Scientist: The binder covers a surface of helices, strands and loops on the 16S rRNA methyltransferase RsmD, where charged side chains surround aromatic and small nonpolar ones.

The target sequence is: MRVIAGEHKGRQIRPVPSNQTRPTTDKAKEALFQVIGPYFEGGMGLDLFAGSGGLGIEALSRGLEKVIFVDRYQKAISTIYENLKMLKIEDQAEVFRTDAFRAIKAAGKRGLQFDWIFLDPPYGKVSFEDTLEALHEHQIVSQNATIVCEHTAQQTLPEEIGPFEQTKSETYSSIITISLYQYKE

The starting minibinder, 67 residues long, is: QESPFEQLRRILEENPEHRELVEEMFAMLDEEEREDAAAVIVDMFAKGLDGEEDIARVAESYTWPLD

A model of the two together, with the target as the first chain:
């Protein structure tokens, strides 16, 4: 895995140790950031199913100011910290080991709002609808935010979820679909 | 084989400066969370992330939802 563009372009990052390799690769990450970037001018990000931190780290490299990384898996936590330290960007990150819904609630209690929210949950384990509803309920989505949902091409997400509307949905390599949500105008 | 708690105990014997922070963190966690956090600390030491800042960040990662 590597950082594709921005300040840390070409730097290698460690994957989470696993026998199971997700097909999500540098190519999929490049496709996502062509849609949502290519560069950011500050702002706050949430990487809610962070894994190795690849999405949040790429966003930081491309100009996002700060990212909160969340994962339930302990090897994800140590991998994220290893990657942040190798890139010397620890001061641009907070890392939390908890489930996504507890993280949403805690972020709300802190009064945090995010401009970019990355959702790349494991297959069939998490409802995007429930997640977006929780994000709104706890008031952590800034008015001009984009919620980025990465999911299988076999799944179609609704055009509307609560106060959010789908602004884009594109399938890459017949495997991965990226669906973007924003508050309705 | 050797549990994360046994591995962590040995680490703290060799690095006593971390003992107080780890004990404070464990006081806020249940047993399952303690074992999980111990495994993370052990893994971080194996990767050379063994400074006071590194351990403090792990403590924050496990206690953030707690006020």
């Amino acid at each position: 895995m590597r950082v594709i563009a921005g300040e840390h372009k070409g730097r290698q990052i460690r994957p989470v140790p696993s026998n199971q390799t997700r097909p999500t690769t540098d190519k999929a990450k490049e496709a996502l950031f062509q849609v949502i970037g290519p560069y950011f001018e500050g702002g706050m990000g949430l990487d809610l199913f962070a894994g190795s931190g690849g999405l949040g780290i790429e966003a930081l490299s491309r100009g996002l100011e700060k990212v909160i990384f969340v994962d339930r898996y302990q090897k994800a936590i140590s991998t994220i910290y290893e990657n942040l330290k190798m890139l010397k960007i620890e001061d641009q990150a907070e890392v939390f080991r908890t489930d996504a819904f507890r993280a949403i609630k805690a972020a709300g209690k802190r009064g945090l709002q995010f401009d970019w929210i990355f959702l790349d949950p494991p297959y069939g384990k998490v409802s995007f609808e429930d997640t977006l509803e929780a994000l709104h309920e706890h008031q952590i989505v800034s008015q001009n935010a984009t919620i980025v949902c990465e999911h299988t091409a076999q799944q179609t997400l609704p055009e509307e979820i609560g106060p959010f509307e789908q602004t884009k949905s594109e399938t890459y390599s017949s495997i991965i679909t990226i669906s973007l949500y924003q508050y309705k105008e | 084989q050797e549990s994360p708690f046994e591995q962590l105990r040995r680490i703290l014997e060799e690095n006593p400066e971390h003992r107080e922070l780890v004990e404070e963190m464990f006081a806020m966690l249940d047993e399952e969370e303690r074992e999980d956090a111990a495994a993370v600390i052990v893994d971080m030491f194996a990767k050379g992330l063994d400074g006071e800042e590194d351990i403090a960040r792990v403590a924050e990662s496990y206690t953030w939802p707690l006020d």

How do they meet?

Colleague: All structures and binding effects here are computed, not measured. Binder helices 3 and 4 and their connecting loop lie across target Q74, Y81 and R97, while W64 in the binder's tail rests against target F96, A103, A106, A107 and R110. Each variant is built on the best design so far, the template.

Scientist: What do E33D in helix 3 and L49M in the loop do?

Colleague: The variant is a comparable predicted binder, so neither mutation is kept. D33 turns a glancing contact with target R97 into a salt bridge, and M49 meets target Y81, E82 and K85 as leucine does. The tail loses contacts with target K109 and R110, possibly offsetting a gain.

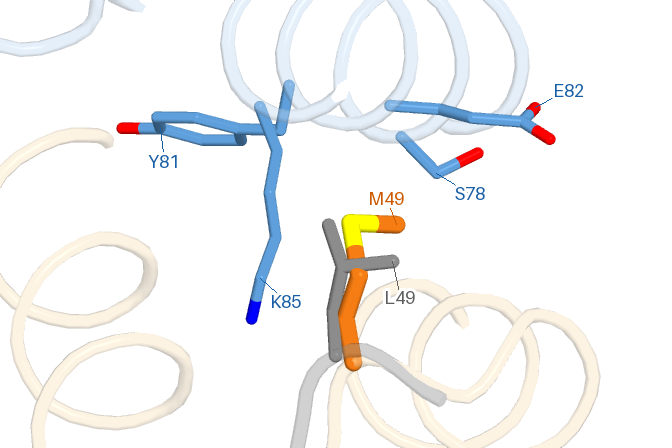
L49M beside target Y81, E82 and K85, with the old side chain gray, the new orange and target residues blue. Throughout, dashed lines are the polar contacts of just the one model drawn; the text goes by what most predictions agree on, which may be fewer bonds.

Scientist: And S61F, in helix 4?

Colleague: Predicted binding is about unchanged. Serine's hydrogen bonds to target Y81 and the V95 backbone give way to packing against I77, Y81 and V95, apparently an even trade.

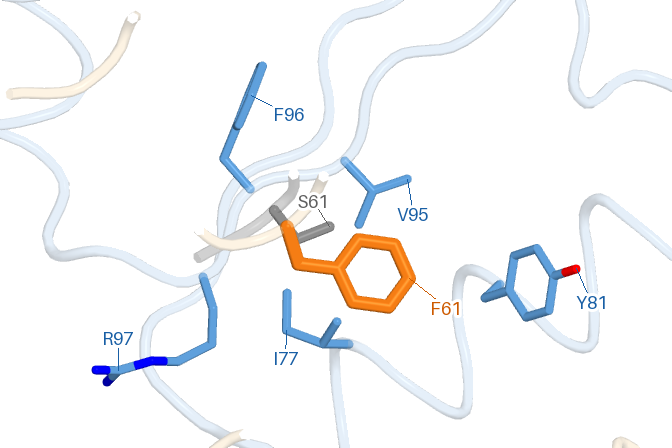
S61F among target I77, Y81 and V95.

Scientist: What about L49N with E60L?

Colleague: That is a far poorer predicted binder. It has no reliable placement, so its contacts are unknown. Polar asparagine may replace leucine badly against target Y81, though the mutation at binder position 60 could also contribute.

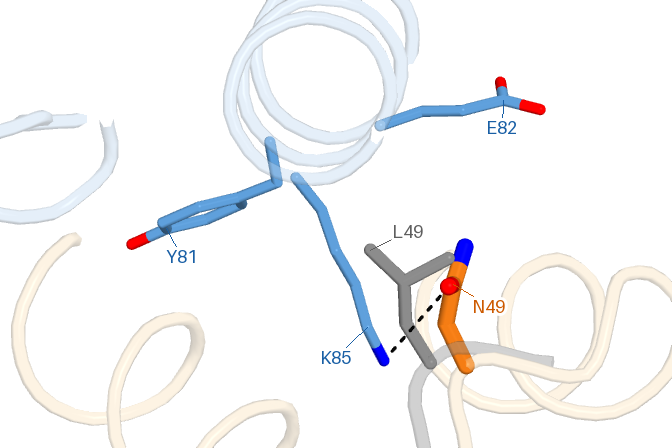
L49N near target Y81, E82 and K85.

Scientist: How do E60M and Y62L fare in helix 4?

Colleague: They give a poorer predicted binder, with an uncertain pose. Removing the negative charge near target E94 ought to help, so I suspect the loss of binder Y62, whose aromatic side chain lies against target R97.

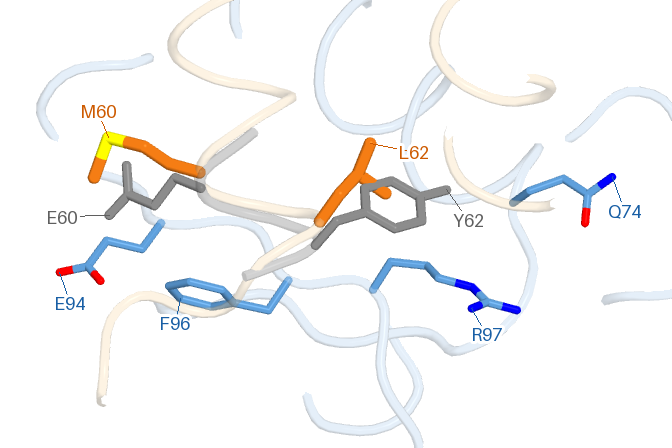
Y62L and E60M with target E94, F96 and R97.

Scientist: Suppose L49M is paired with E60R?

Colleague: This variant is a better predicted binder and becomes the template. Binder E60 faces a like charge in target E94, whereas R60 forms a salt bridge with it. M49 keeps leucine's partners, so the charge reversal is the likelier cause, although it isn't isolated.

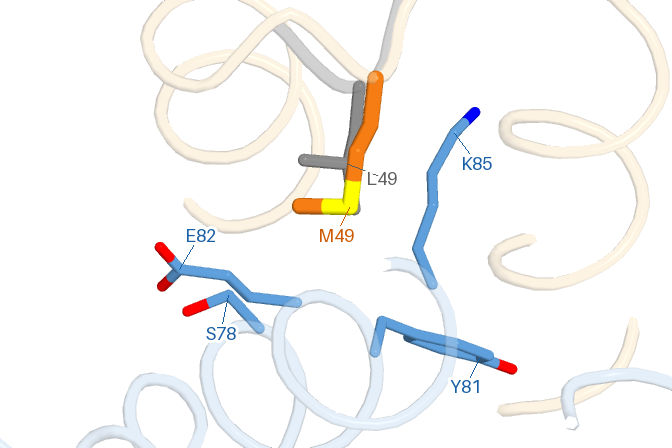
L49M against target Y81, E82 and K85.

Scientist: What happens with D36E in helix 3 and R57K in helix 4?

Colleague: The result is a much poorer predicted binder, without a dependable pose. In the template, binder D36 pairs with target R97, while binder R57 pairs with target D91 and leans on Y81. Both mutations preserve charge, suggesting that reach or shape matters at one site or both.

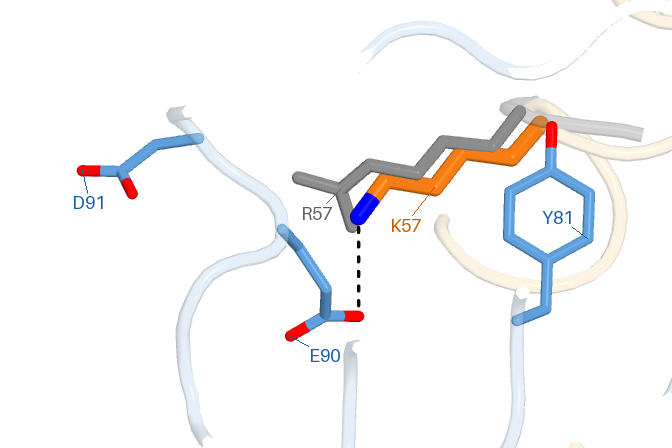
R57K beside target Y81, E90 and D91.

Scientist: And D36W with D43E, both in helix 3?

Colleague: Far poorer as a predicted binder, and its placement is unclear. Tryptophan cannot replace aspartate's salt bridge to target R97, and the longer E43 may miss the hydrogen bond to target S78.

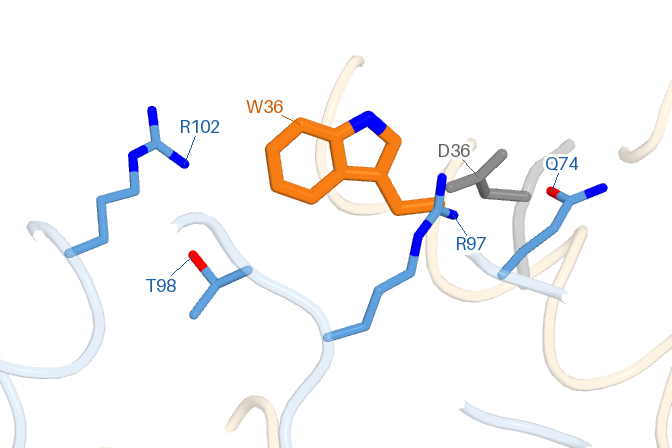
D36W with target Q74, R97 and R102.

Scientist: What do Y62E and W64I give?

Colleague: A far poorer predicted binder, with no trustworthy contacts to read. Two aromatics go at once, tyrosine from target R97 and tryptophan from the patch around target F96. Isoleucine probably covers too little of that broad surface, but the effects can't be separated.

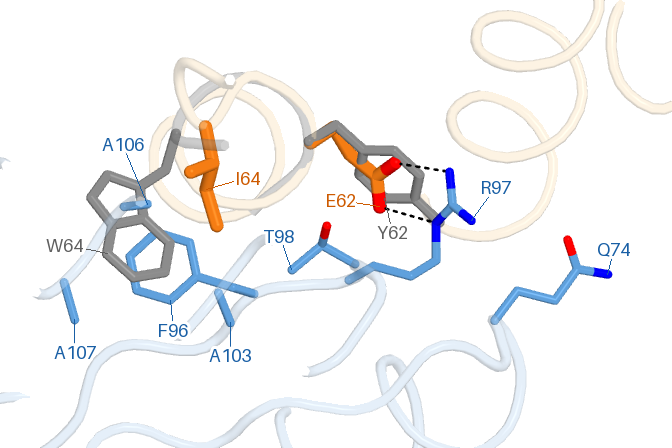
W64I and Y62E near target F96, R97, A103 and A106.

Scientist: How about D36Q and M44V in helix 3?

Colleague: Together they make a much poorer predicted binder whose pose is unresolved. Glutamine lacks the charge that complements target R97, and short, branched valine may not reach target Y81 as methionine does.

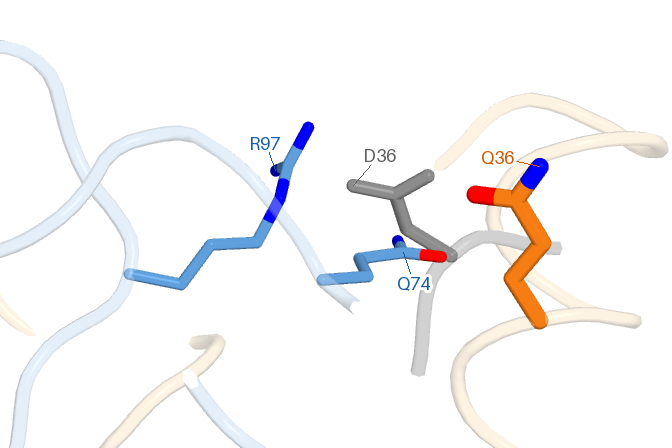
D36Q beside target Q74 and R97.

Scientist: What comes of R60N with Y62Q?

Colleague: Predicted binding is far poorer. No clear pose emerges, but the mutations remove both the charge that pairs with target E94 and the ring beside target R97. Either loss could matter.

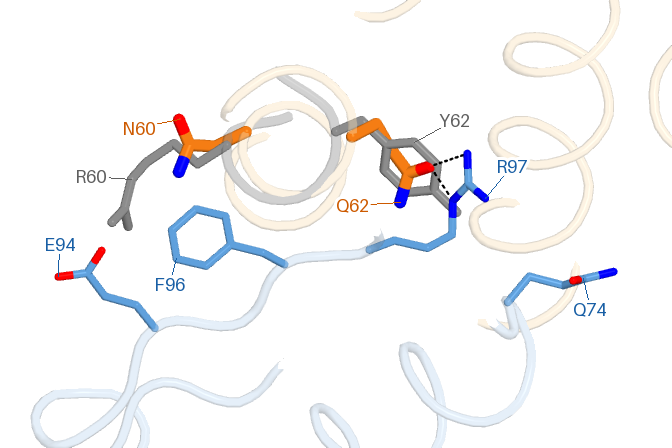
Y62Q and R60N with target E94, F96 and R97.

Scientist: And V40T in helix 3 with P65A in the tail?

Colleague: That is a far better predicted binder, and both mutations enter the template. Valine rests against target Q74 and I77; threonine is similar in size but hydrogen-bonds to Q74. Nearby, binder A39 now touches Q74, and binder D43 gains a hydrogen bond to it and a salt bridge with target K75. A65 contacts target T98 just as proline does. The polar network plausibly explains the gain, though alanine may share the credit.

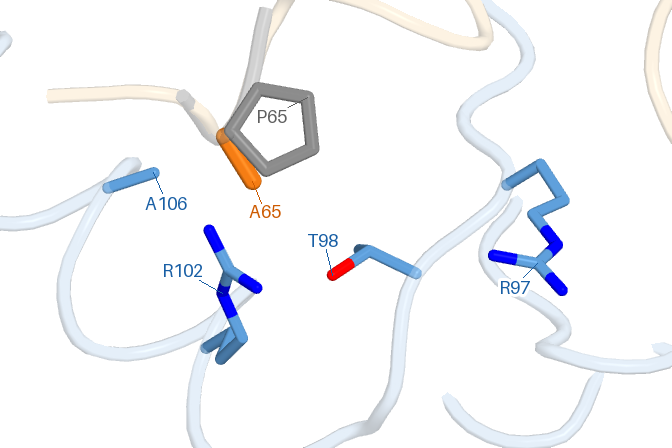
P65A near target T98 and R102.

Scientist: What about D36E with V58D, the latter in helix 4?

Colleague: This one is a much poorer predicted binder and can't be placed with confidence. Glutamate lengthens the side chain fitted against target Q74 and R97. Binder V58 only grazes target Y81, but aspartate there might destabilize the helix.

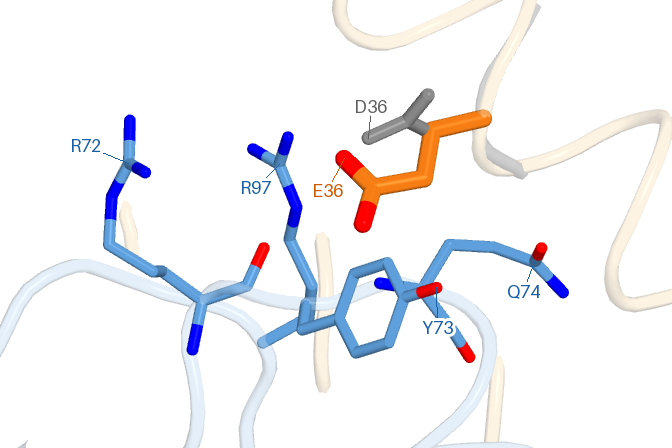
D36E near target Q74 and R97, with the variant laid onto the earlier design's pose.

Scientist: How does P4A in helix 1 do alongside T40V?

Colleague: The pair yields a far poorer predicted binder. V40 still touches target Q74 but loses the hydrogen bond, and binder D43 loses its links to target Q74 and K75. Position 4 makes no lasting target contact either way, which points to threonine's hydroxyl without excluding an effect of P4A.

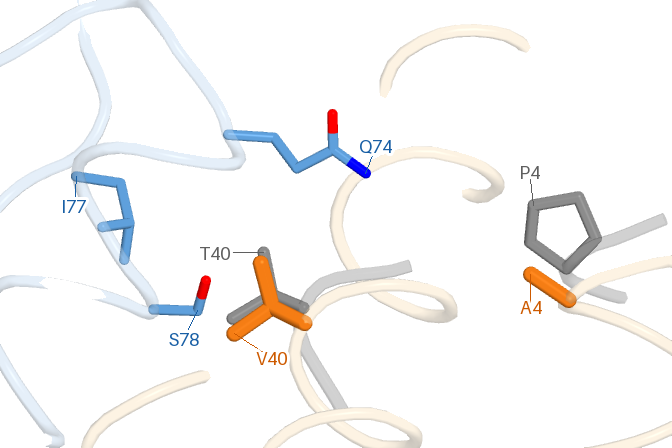
T40V and P4A, with target Q74, I77 and S78.

Scientist: And S61A alone?

Colleague: It is a poorer predicted binder. The backbone hydrogen bond to target R97 survives, but those to target Y81 and V95 disappear with the hydroxyl. Unlike phenylalanine in the earlier template, alanine seems too small to compensate through packing.

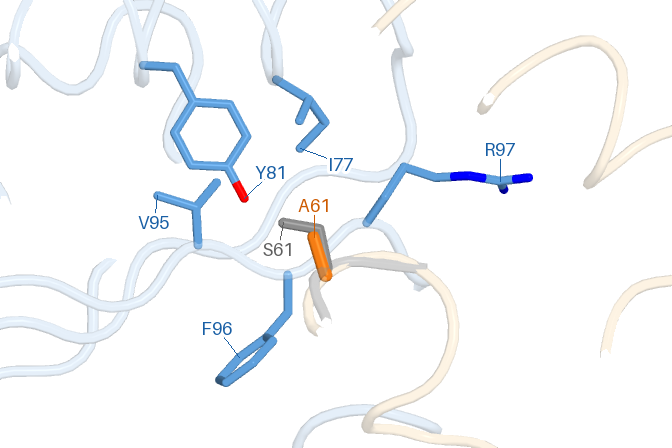
S61A among target Y81, V95 and R97.

Scientist: What does E33D do by itself?

Colleague: It makes a better predicted binder and joins the template. Glutamate only brushes target R97 and R102, while aspartate forms a salt bridge with R97, presumably because the shorter chain positions its charge better. Its earlier pairing with L49M shows no net gain, so the benefit may depend on the surrounding sequence.

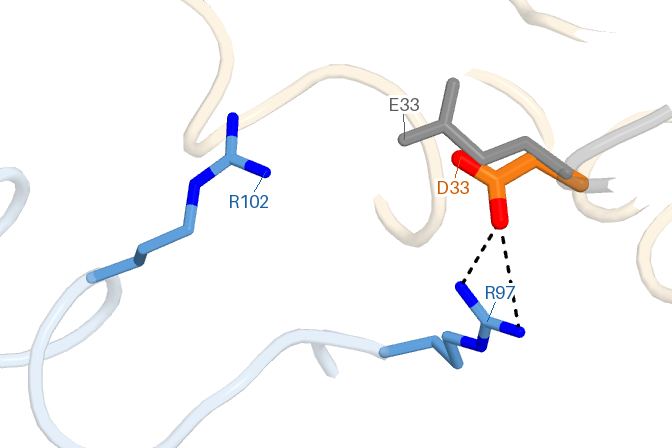
E33D beside target R97 and R102.

Scientist: What about E35R in helix 3 with S61A?

Colleague: A poorer predicted binder results. Neither residue at binder position 35 holds a target contact, and A61 again gives up the hydrogen bonds to target Y81 and V95, which is probably explanation enough.

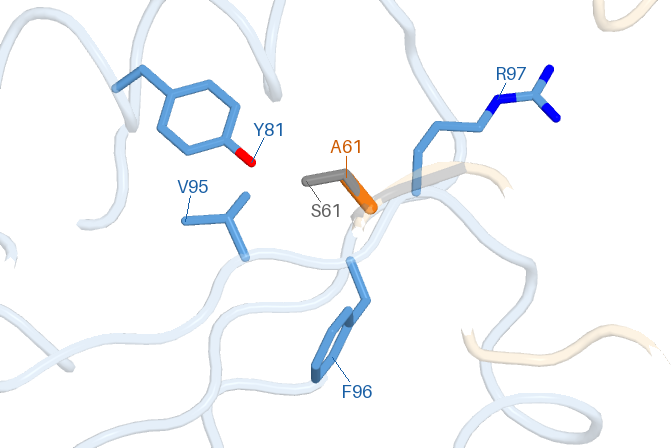
S61A with target Y81, V95 and R97.

Scientist: And R9E in helix 1 with D50L in the loop?

Colleague: That variant is a far poorer predicted binder. Neither position engages the target steadily, before or after. Binder W64 loses a backbone hydrogen bond to target R110, while binder D54 gains a salt bridge with target K85. These contacts don't explain so large a drop.

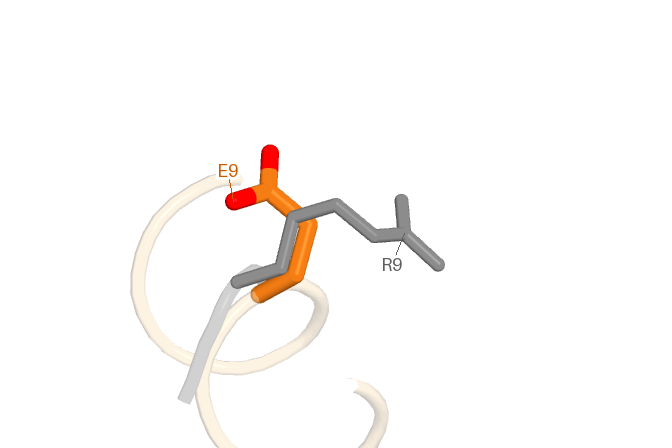
R9E, with no target residue close enough to be drawn.

Scientist: Which design is best overall?

Colleague: The template carrying E33D, V40T, L49M, E60R and P65A. It is a far better predicted binder than the start, with a confidently modelled interface.

Its sequence is: QESPFEQLRRILEENPEHRELVEEMFAMLDEEDREDAAATIVDMFAKGMDGEEDIARVARSYTWALD

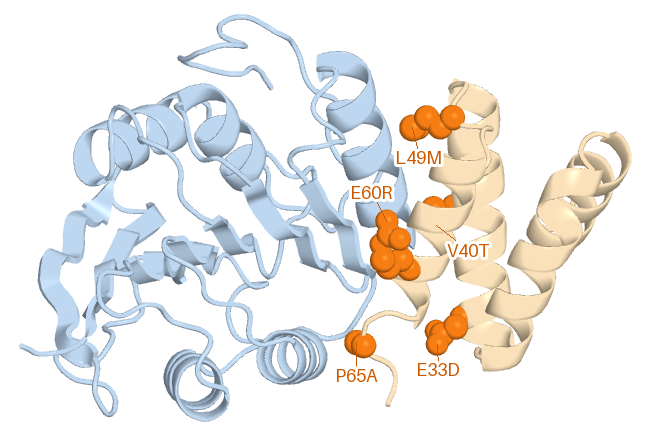
The final complex, with the target pale blue, the binder pale orange and side chains that differ from the start as orange spheres.

Scientist: So what does this target want from a binder?

Colleague: The predictions favor short acidic side chains at binder positions 33 and 36 around target R97, with binder Y62 lying against that arginine. They favor threonine at 40 and aspartate at 43 for the polar patch of target Q74, K75 and S78. Binder M44, M49 and R57 surround target Y81 with long side chains, and W64 spreads a large ring over the surface near target F96. Binder position 61 suits a hydrogen-bonding serine, though phenylalanine does about as well in the starting design. At 60, arginine appears preferable to glutamate, although its salt bridge with target E94 is not among the final contacts.

The predictions argue against alanine at 61 and probably valine at 40. Every variant replacing binder D36, R57, Y62 or W64 also fares worse, even when charge is preserved, but those mutations all come in pairs, so each position's share remains an inference.